# Shaping a nanobody against a Prevotella pyrophosphokinase

We start with a nanobody of 121 residues, modelled with all three CDR loops against a largely helical patch of 2-amino-4-hydroxy-6-hydroxymethyldihydropteridine pyrophosphokinase from Prevotella. Every structure and binding outcome here is computed rather than measured.

The target: MVMHQVILSLGANYQAEKNLPEAQKSLGQILFSPHYTDAIWTEPIASKRTDLYLNQLVKAQTELDFEALIKAIKEIEIWHGRTPEEREQGIVRIDIDVLEFDGVHHHQRDWERPYVKDLLPQL

The starting design: QVQLVESGGGLVQAGGSLRLSCAASGFTFSAGVMWWYRQAPGKEREWVAAISLSGGLTWYADSVKGRFTISRDNAKNTVYLQMNSLKPEDTAVYYCNVVYYDDSDNLYGYWGQGTQVTVSA

Computed backbone of the complex, before any changes:
């Protein structure tokens, strides 16, 4: 059984104080020993998103390889109500991204975002 | 071309049972998260049940918990809704819905045409 070290980011701009904890429960099906940072409110950077985001990081382990983890995360996003219509409207019930997998960075643009820099020391 | 076709609706007495089917084609069925929704006359469409890709996770609206069971058969590209202990307030057009990502991270969603369920007192 191979365990992988991961860092994920969570973000939501719609019913965020409800959706983040619900997403954490779903992630509990695929993450072991999760360590969540504080969740902090941030201003959106992308032009189509005007609402504040609630952002959080998690460091954990998973048995899933990278491809399987991406697929599981995509299913979790859909499970929590992500639709093409809401995506077009800029409504984000939950976004989950892999920032690091076994020491390899992913979503490199996100590593430069202030909230990531602010929250990483908590891990 | 993606198609979702619901069937199995009809008229049933209160307390009875029906099994709805949603036959799907035009996408990789095992990649689609599937839902059932319903819409009663004069009301907004409401979510009823959802099932994960593997079928291992299911979720139900409070109004149907314990009475309805969602399932999927990936070999037949079909999602089912077993409806037991039906009540007049379950009367609605029932729709299946699929949402999935393709290999390029595009998000797609499709609806069936619906099947009528009528529950008489």

Numbering is sequential along each chain, with no antibody scheme. The binder's Val33, Trp35, Val99, Tyr101 and Leu107 gather around the target's Ile78, while Ala50, Leu57 and Trp59 of CDR2 lie against the target's Trp79. The binder's Leu53 makes a backbone hydrogen bond to target Glu75, and its Asp105 forms salt bridges with target Lys74 and Arg87. Each candidate is built from, and compared with, the best so far, our working design.

## Y101R/G109I

Following Y101R/G109I, the target is predicted to be bound far worse. The binder's Tyr101 rests on target Lys74 and Ile78 and hydrogen-bonds to Glu77 and Arg82, while its Gly109 only grazes target Pro84. Arginine may be unwelcome among those positive charges, but the candidate has no reliable pose to inspect. We keep the starting design.

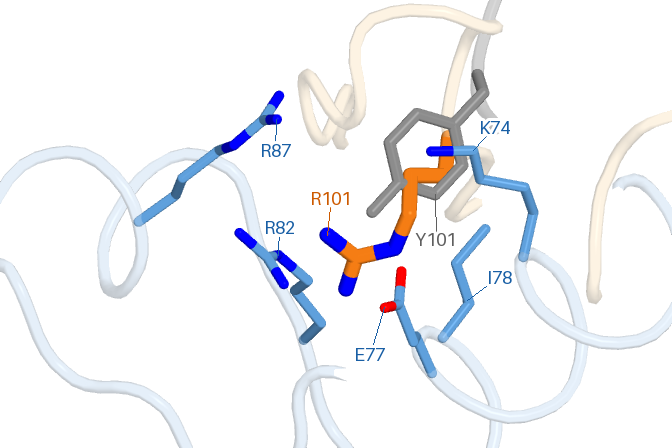
Y101R laid onto the earlier pose, with the old side chain gray, the new one orange, and target residues including Lys74, Ile78 and Arg82 blue. Throughout, dashed lines are the polar contacts of just the one model drawn; the text follows the consensus of the predictions, so the two can differ.

## L53I/L57F

Were the binder to take on L53I/L57F, the predicted result would be improved binding. Ile53 keeps leucine's contacts with target Glu75. Phe57 stays on target Trp79 and also reaches Gln29, and the binder's Val33 now meets that tryptophan too. Broader packing may explain the gain, and both mutations go forward.

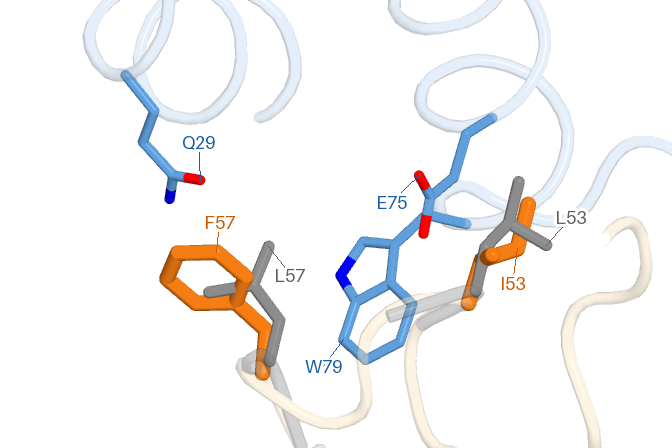
L53I/L57F beside target Gln29, Glu75 and Trp79.

## A50V/S52G/Y108I

The A50V/S52G/Y108I variant, modelled with the target, seems a much weaker binder and finds no dependable placement. In the working design, Ala50 and Ser52 both touch target Trp79, while Tyr108 just brushes target Pro84. Adding bulk at one spot and removing it at another may spoil the fit around the tryptophan. We leave these behind.

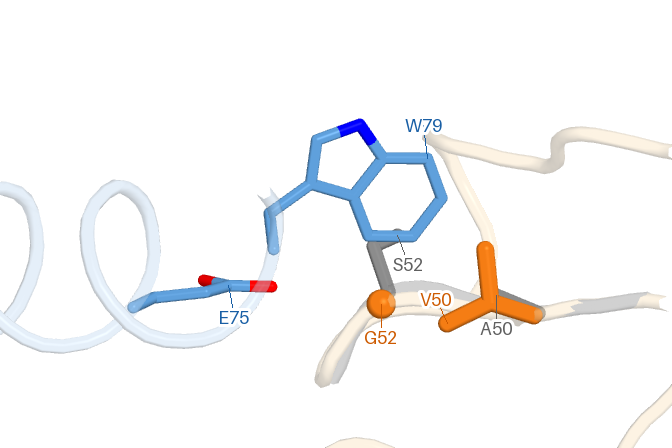
A50V/S52G laid onto the earlier pose, with target Glu75 and Trp79.

## N106D/Y108S

Predicted affinity after N106D/Y108S stands below that of the working design. Both positions only skim the target, before and after. Nearby, however, the binder's Asp105 loses its salt bridge and backbone hydrogen bond with target Arg87, and its Tyr101 loses a hydrogen bond to target Arg82. That suggests an indirect disturbance of CDR3, and neither mutation stays.

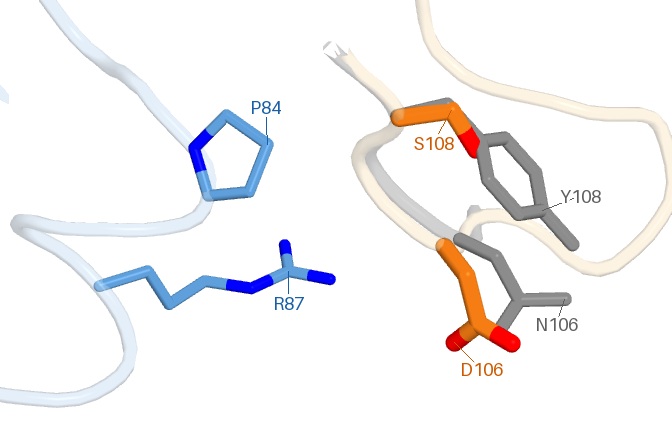
N106D/Y108S near target Pro84 and Arg87.

## G55R/F57M/G109S

There is reason to expect that G55R/F57M/G109S makes binding stronger. The pose shifts. Arg55 reaches target Leu64, where glycine had no lasting contact, and Met57 leaves target Trp79 to lie among Gln29, Ile30, Ala72 and Ile76. Long, flexible side chains plausibly suit this mostly nonpolar patch. Ser109 has no consistent partner.

Elsewhere, the binder's Gly32 gains a backbone hydrogen bond to target Glu75 and its Trp35 gains packing on target Ile78, though its Tyr101 loses the bond to target Glu77. All three mutations enter the working design.

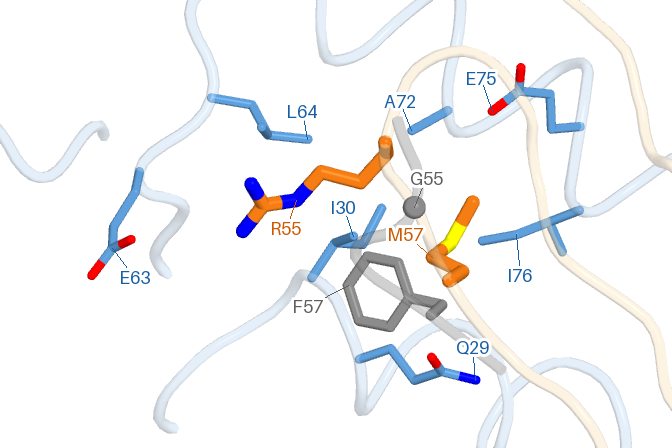
G55R/F57M with the old binder laid onto the new pose, near target Gln29, Ile30, Leu64, Ala72 and Ile76.

## V33F/A50V/V99W

Following V33F/A50V/V99W, we expect the target to be held far less well. Phe33 adds contact with target Trp79, and Val50 stays on that ring. But Trp99 gives up valine's packing on target Ile78 and merely grazes Arg82, and the binder's Trp35 also leaves the isoleucine. The larger side chains probably crowd this cluster, and we drop them.

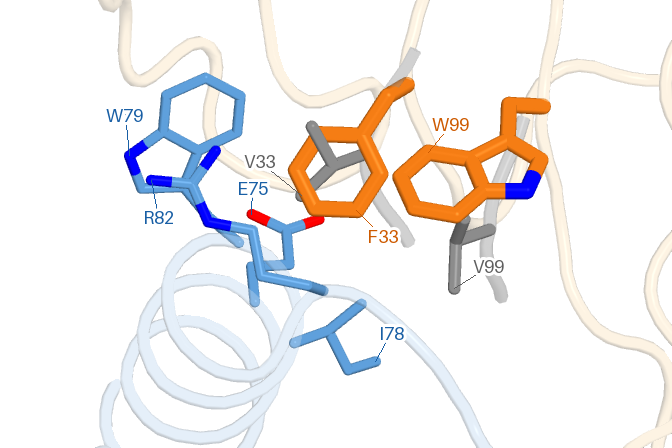
V33F/V99W with target Glu75, Ile78, Trp79 and Arg82.

## A31I/A50R/I53R

Were the binder to adopt A31I/A50R/I53R, the computed result would be a loss of binding. Arg53 forms a salt bridge with target Glu75, and Arg50 hydrogen-bonds to the backbone of target Trp79. Against that, Ile31 loses target Lys71, the binder's Gly32 and Val33 lose target Glu75, and its Trp35 loses target Ile78. New polar bonds apparently fail to repay a loosened CDR1, so the working design stands.

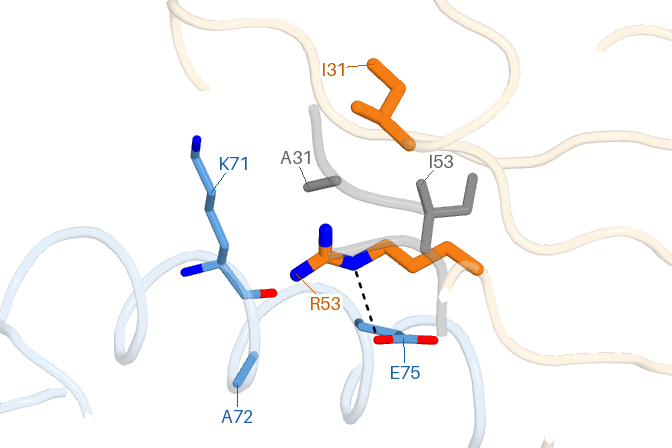
A31I/I53R with target Lys71, Ala72 and Glu75.

## G32Y/T58Q

Modelled in complex, the G32Y/T58Q variant looks far weaker, with no trustworthy pose. Both original residues make backbone hydrogen bonds, Gly32 to target Glu75 and Thr58 to target Gln29. A tyrosine may not fit where glycine approaches the helix so closely, though we cannot separate the two mutations. Neither is kept.

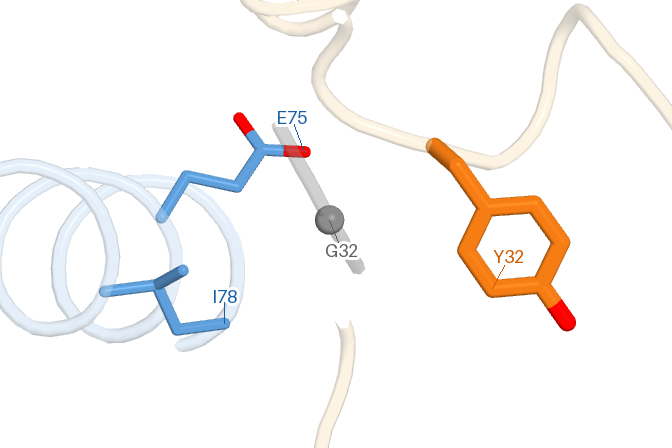
G32Y beside target Glu75 and Ile78.

## S30H/A31K/I53P

Computed affinity after S30H/A31K/I53P falls far below the working design's. Proline has no backbone NH to donate, and position 53 loses its hydrogen bond to target Glu75, as does the binder's Gly32. Lys31 loses alanine's contact with target Lys71, while His30 remains peripheral. The broken backbone bonds are a likely cost, and we discard the candidate.

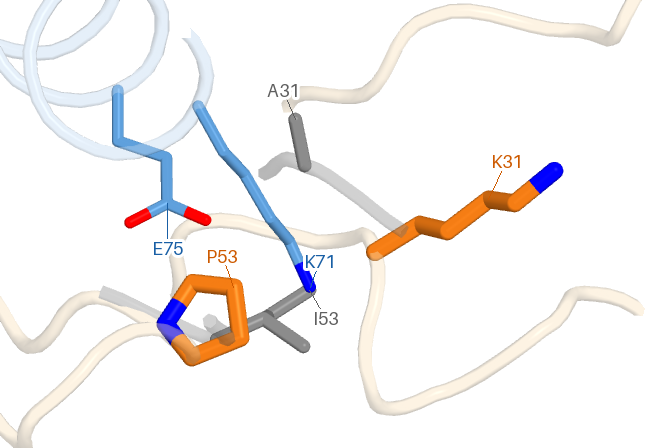
A31K/I53P with target Lys71 and Glu75.

## A31S/T58K

We can expect A31S/T58K to make binding neither stronger nor weaker. Ser31 touches target Lys71 more lightly than alanine does. Lys58 keeps the backbone hydrogen bond to target Gln29, which evidently does not require a threonine side chain. The working design is unchanged.

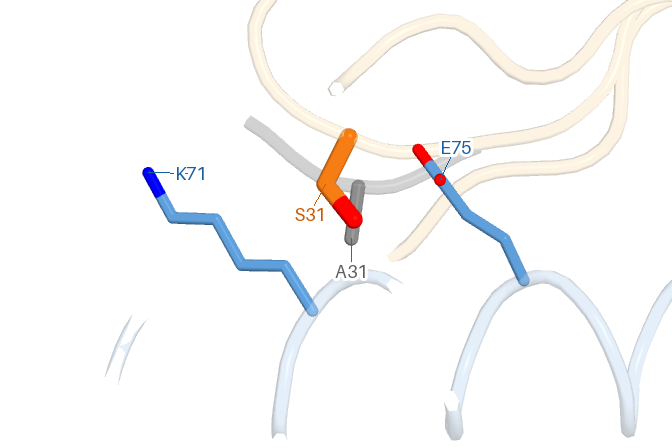
A31S near target Lys71 and Glu75.

## I53L/V99R

Following I53L/V99R, the target is predicted to be bound better. Position 53 returns to leucine and keeps its backbone bond to target Glu75. Arg99 still lies against target Ile78 and adds a hydrogen bond to the backbone of Arg82, a job that suits its nonpolar stem and polar tip. The binder's Ala31 also picks up target Lys74. We carry both mutations forward.

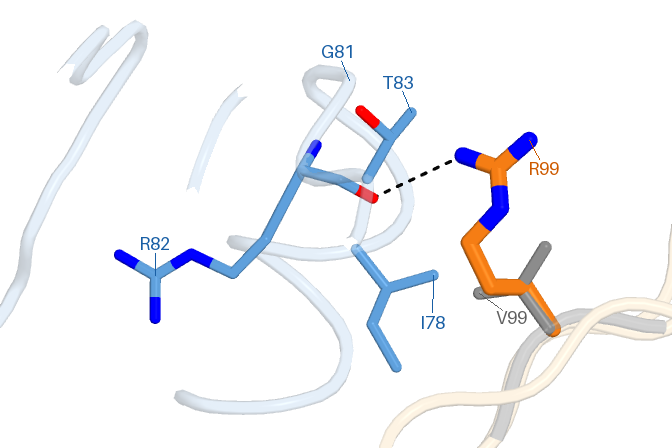
V99R with target Ile78, Gly81, Arg82 and Thr83.

## W35F/S54R/Y101W

Were the binder to take on W35F/S54R/Y101W, predicted binding would hardly change. Phe35 preserves the packing on target Ile78 and Trp79, and Trp101 extends its reach to target Arg82 and Arg87. Arg54 keeps the backbone bond to target Glu75, but loses serine's side-chain bond and brings positive charge near target Lys71. Gains and costs may cancel, and we adopt none of these.

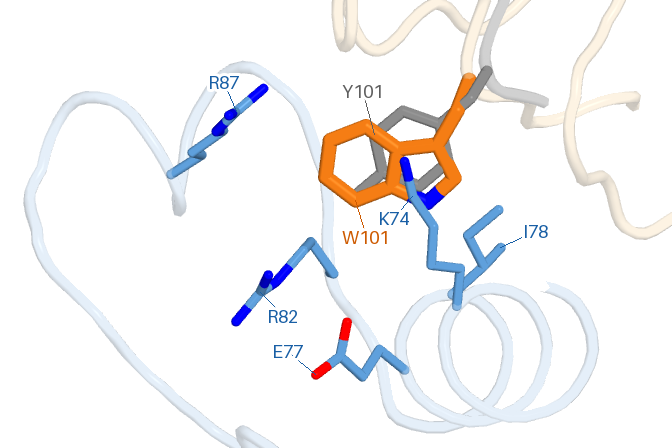
Y101W among target Lys74, Ile78, Arg82 and Arg87.

## G32A/S52E/Y101M

The modelled G32A/S52E/Y101M variant appears to bind much more weakly. Glu52 replaces serine's hydrogen bond to target Glu75 with a neighbouring negative charge, and the binder's Leu53 loses its backbone bond there too. Ala32 retains its own backbone bond, and Met101 still covers target Lys74 and Ile78. Repulsion is thus a plausible cause, though not isolated. We set the candidate aside.

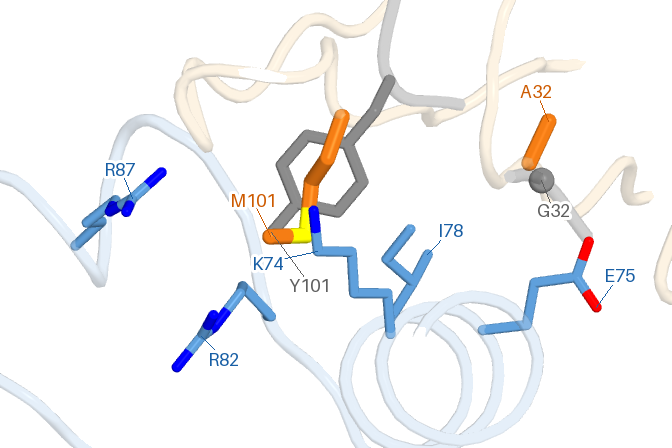
G32A/Y101M with target Lys74, Glu75, Ile78 and Arg82.

## G32R/V33H/L107D

Predicted affinity after G32R/V33H/L107D lies far below that of the working design, and no convincing pose emerges. The binder's Gly32 and Val33 normally meet target Glu75, and its Val33 and Leu107 cover target Ile78. Polar or charged replacements would presumably cover that isoleucine poorly. We retain the existing residues.

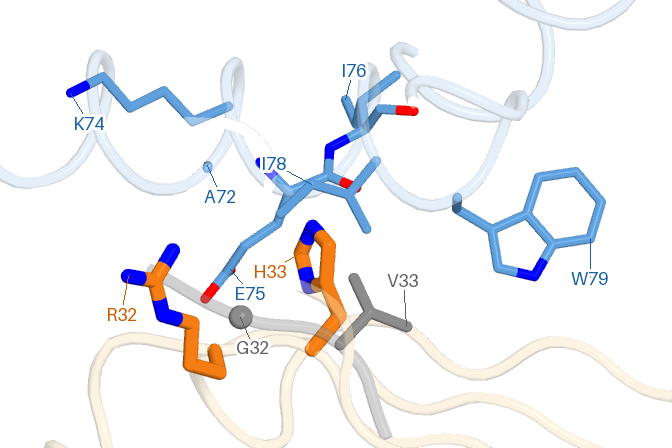
G32R/V33H laid onto the earlier pose, near target Glu75, Ile78 and Trp79.

## S30D/A31S

There is reason to expect that S30D/A31S leaves binding about the same. Asp30, like serine, only brushes target Lys71 and forms no salt bridge. Ser31 trades packing on target Lys71, Lys74 and Glu75 for glancing contact. This edge of CDR1 seems tolerant, but the working design stays as it is.

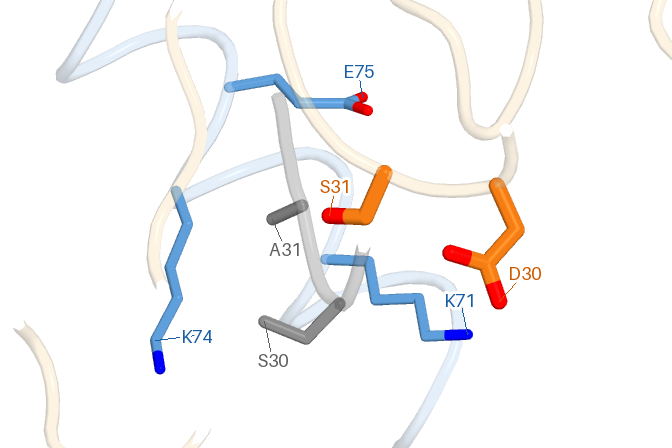
S30D/A31S with target Lys71, Lys74 and Glu75.

## A31S/N106R/Y108Q

Following A31S/N106R/Y108Q, the target is expected to be bound better. Ser31 again lightens its contact, positions 106 and 108 have no stable target partner before or after, and the binder's Arg99 loses its packing on target Ile78. The contacts do not explain this gain. All three mutations join the working design.

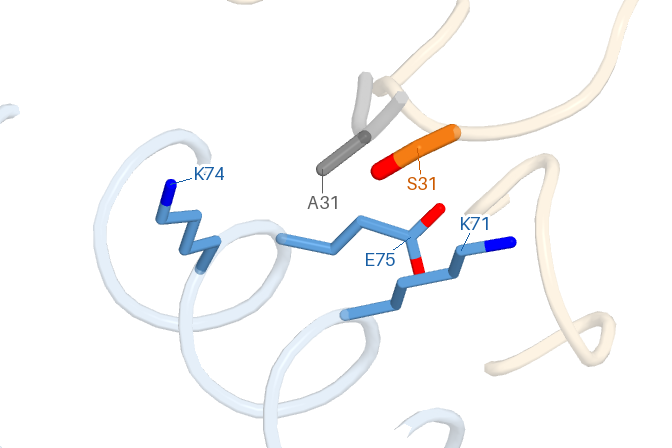
A31S beside target Lys71, Lys74 and Glu75.

## S30D/R55G/M57S

Were the binder to acquire S30D/R55G/M57S, we would predict a large loss of binding, with no reliable pose. Asp30 has already appeared in a neutral candidate, so suspicion falls on shortening Arg55 and Met57, which together cover target Gln29, Ile30, Leu64, Ala72 and Ile76. Glycine and serine probably cannot span that surface. Nothing goes forward.

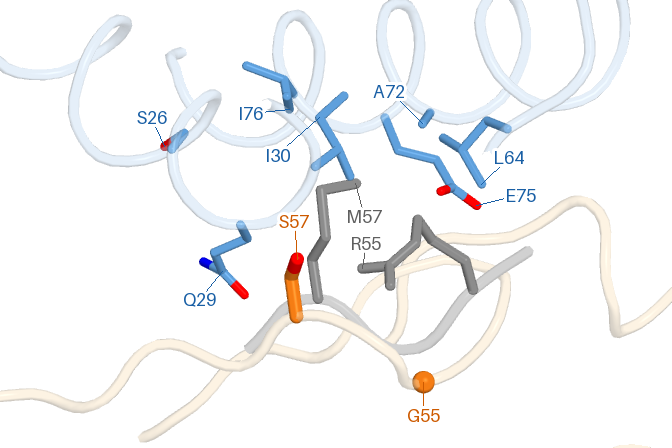
R55G/M57S laid onto the earlier pose, with target Gln29, Ile30, Leu64, Ala72 and Ile76.

## S30E/G32D/V33L

The S30E/G32D/V33L variant seems far weaker when modelled, and its placement is uncertain. The binder's Ser30 is peripheral, but its Gly32 bonds to target Glu75, which an aspartate could repel. Leucine may also overfill valine's place against target Glu75 and Ile78. We keep the working design.

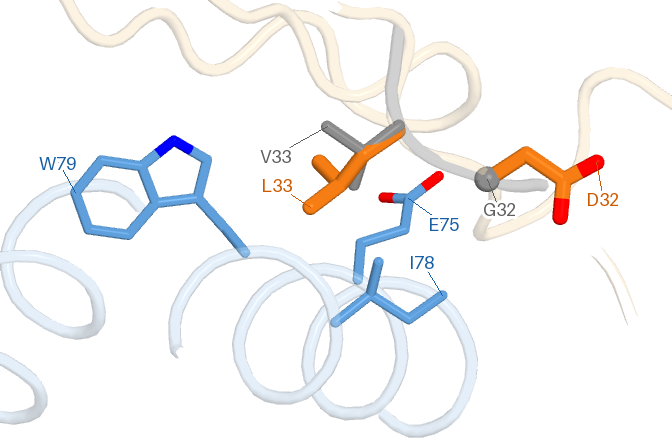
G32D/V33L laid onto the earlier pose, with target Glu75, Ile78 and Trp79.

## A31S/G55R/L57M/V99R/N106R/Y108Q/G109S

The best design overall carries these seven mutations relative to the start. It is predicted to bind far better than the starting design, and its interface is modelled with confidence.

Its sequence: QVQLVESGGGLVQAGGSLRLSCAASGFTFSSGVMWWYRQAPGKEREWVAAISLSRGMTWYADSVKGRFTISRDNAKNTVYLQMNSLKPEDTAVYYCNVRYYDDSDRLQSYWGQGTQVTVSA

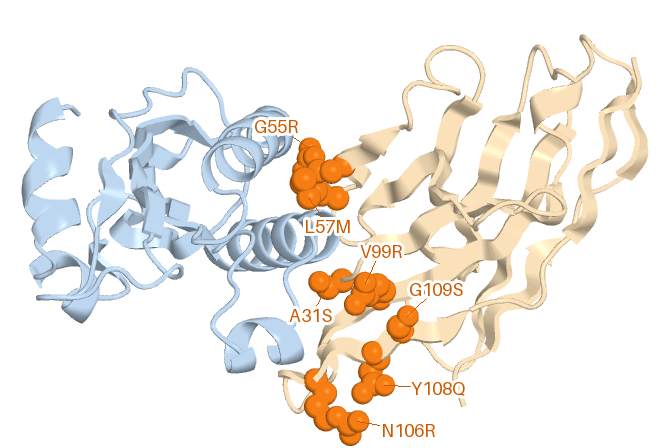
The whole final complex, with the target pale blue, the binder pale orange and side chains that differ from the start as orange spheres.

So what does this target want? Around its Glu75, the predictions favor neutral hydrogen-bond donors: the binder's backbone at Gly32, Leu53 and Ser54, and the hydroxyls of Ser52 and Ser54. Over its Ile78 and Trp79, they favor nonpolar and aromatic cover from the binder's Val33, Trp35, Trp47, Trp59, Tyr101 and Leu107. For the patch at target Ile30, Leu64, Ala72 and Ile76, they favor long, flexible side chains such as the binder's Arg55 and Met57. Arginine at binder position 99 also accompanies a predicted gain, though it is not among the main final contacts.

Because the mutations come in groups, the warnings are inferences. On the binder, the predictions favor keeping glycine at 32 and avoiding extra bulk at 33 and 50, acids facing target Glu75, proline at 53, and tiny residues at both 55 and 57. They also favor an aromatic ring at 101 and a nonpolar side chain at 107, keeping the target's Ile78 covered.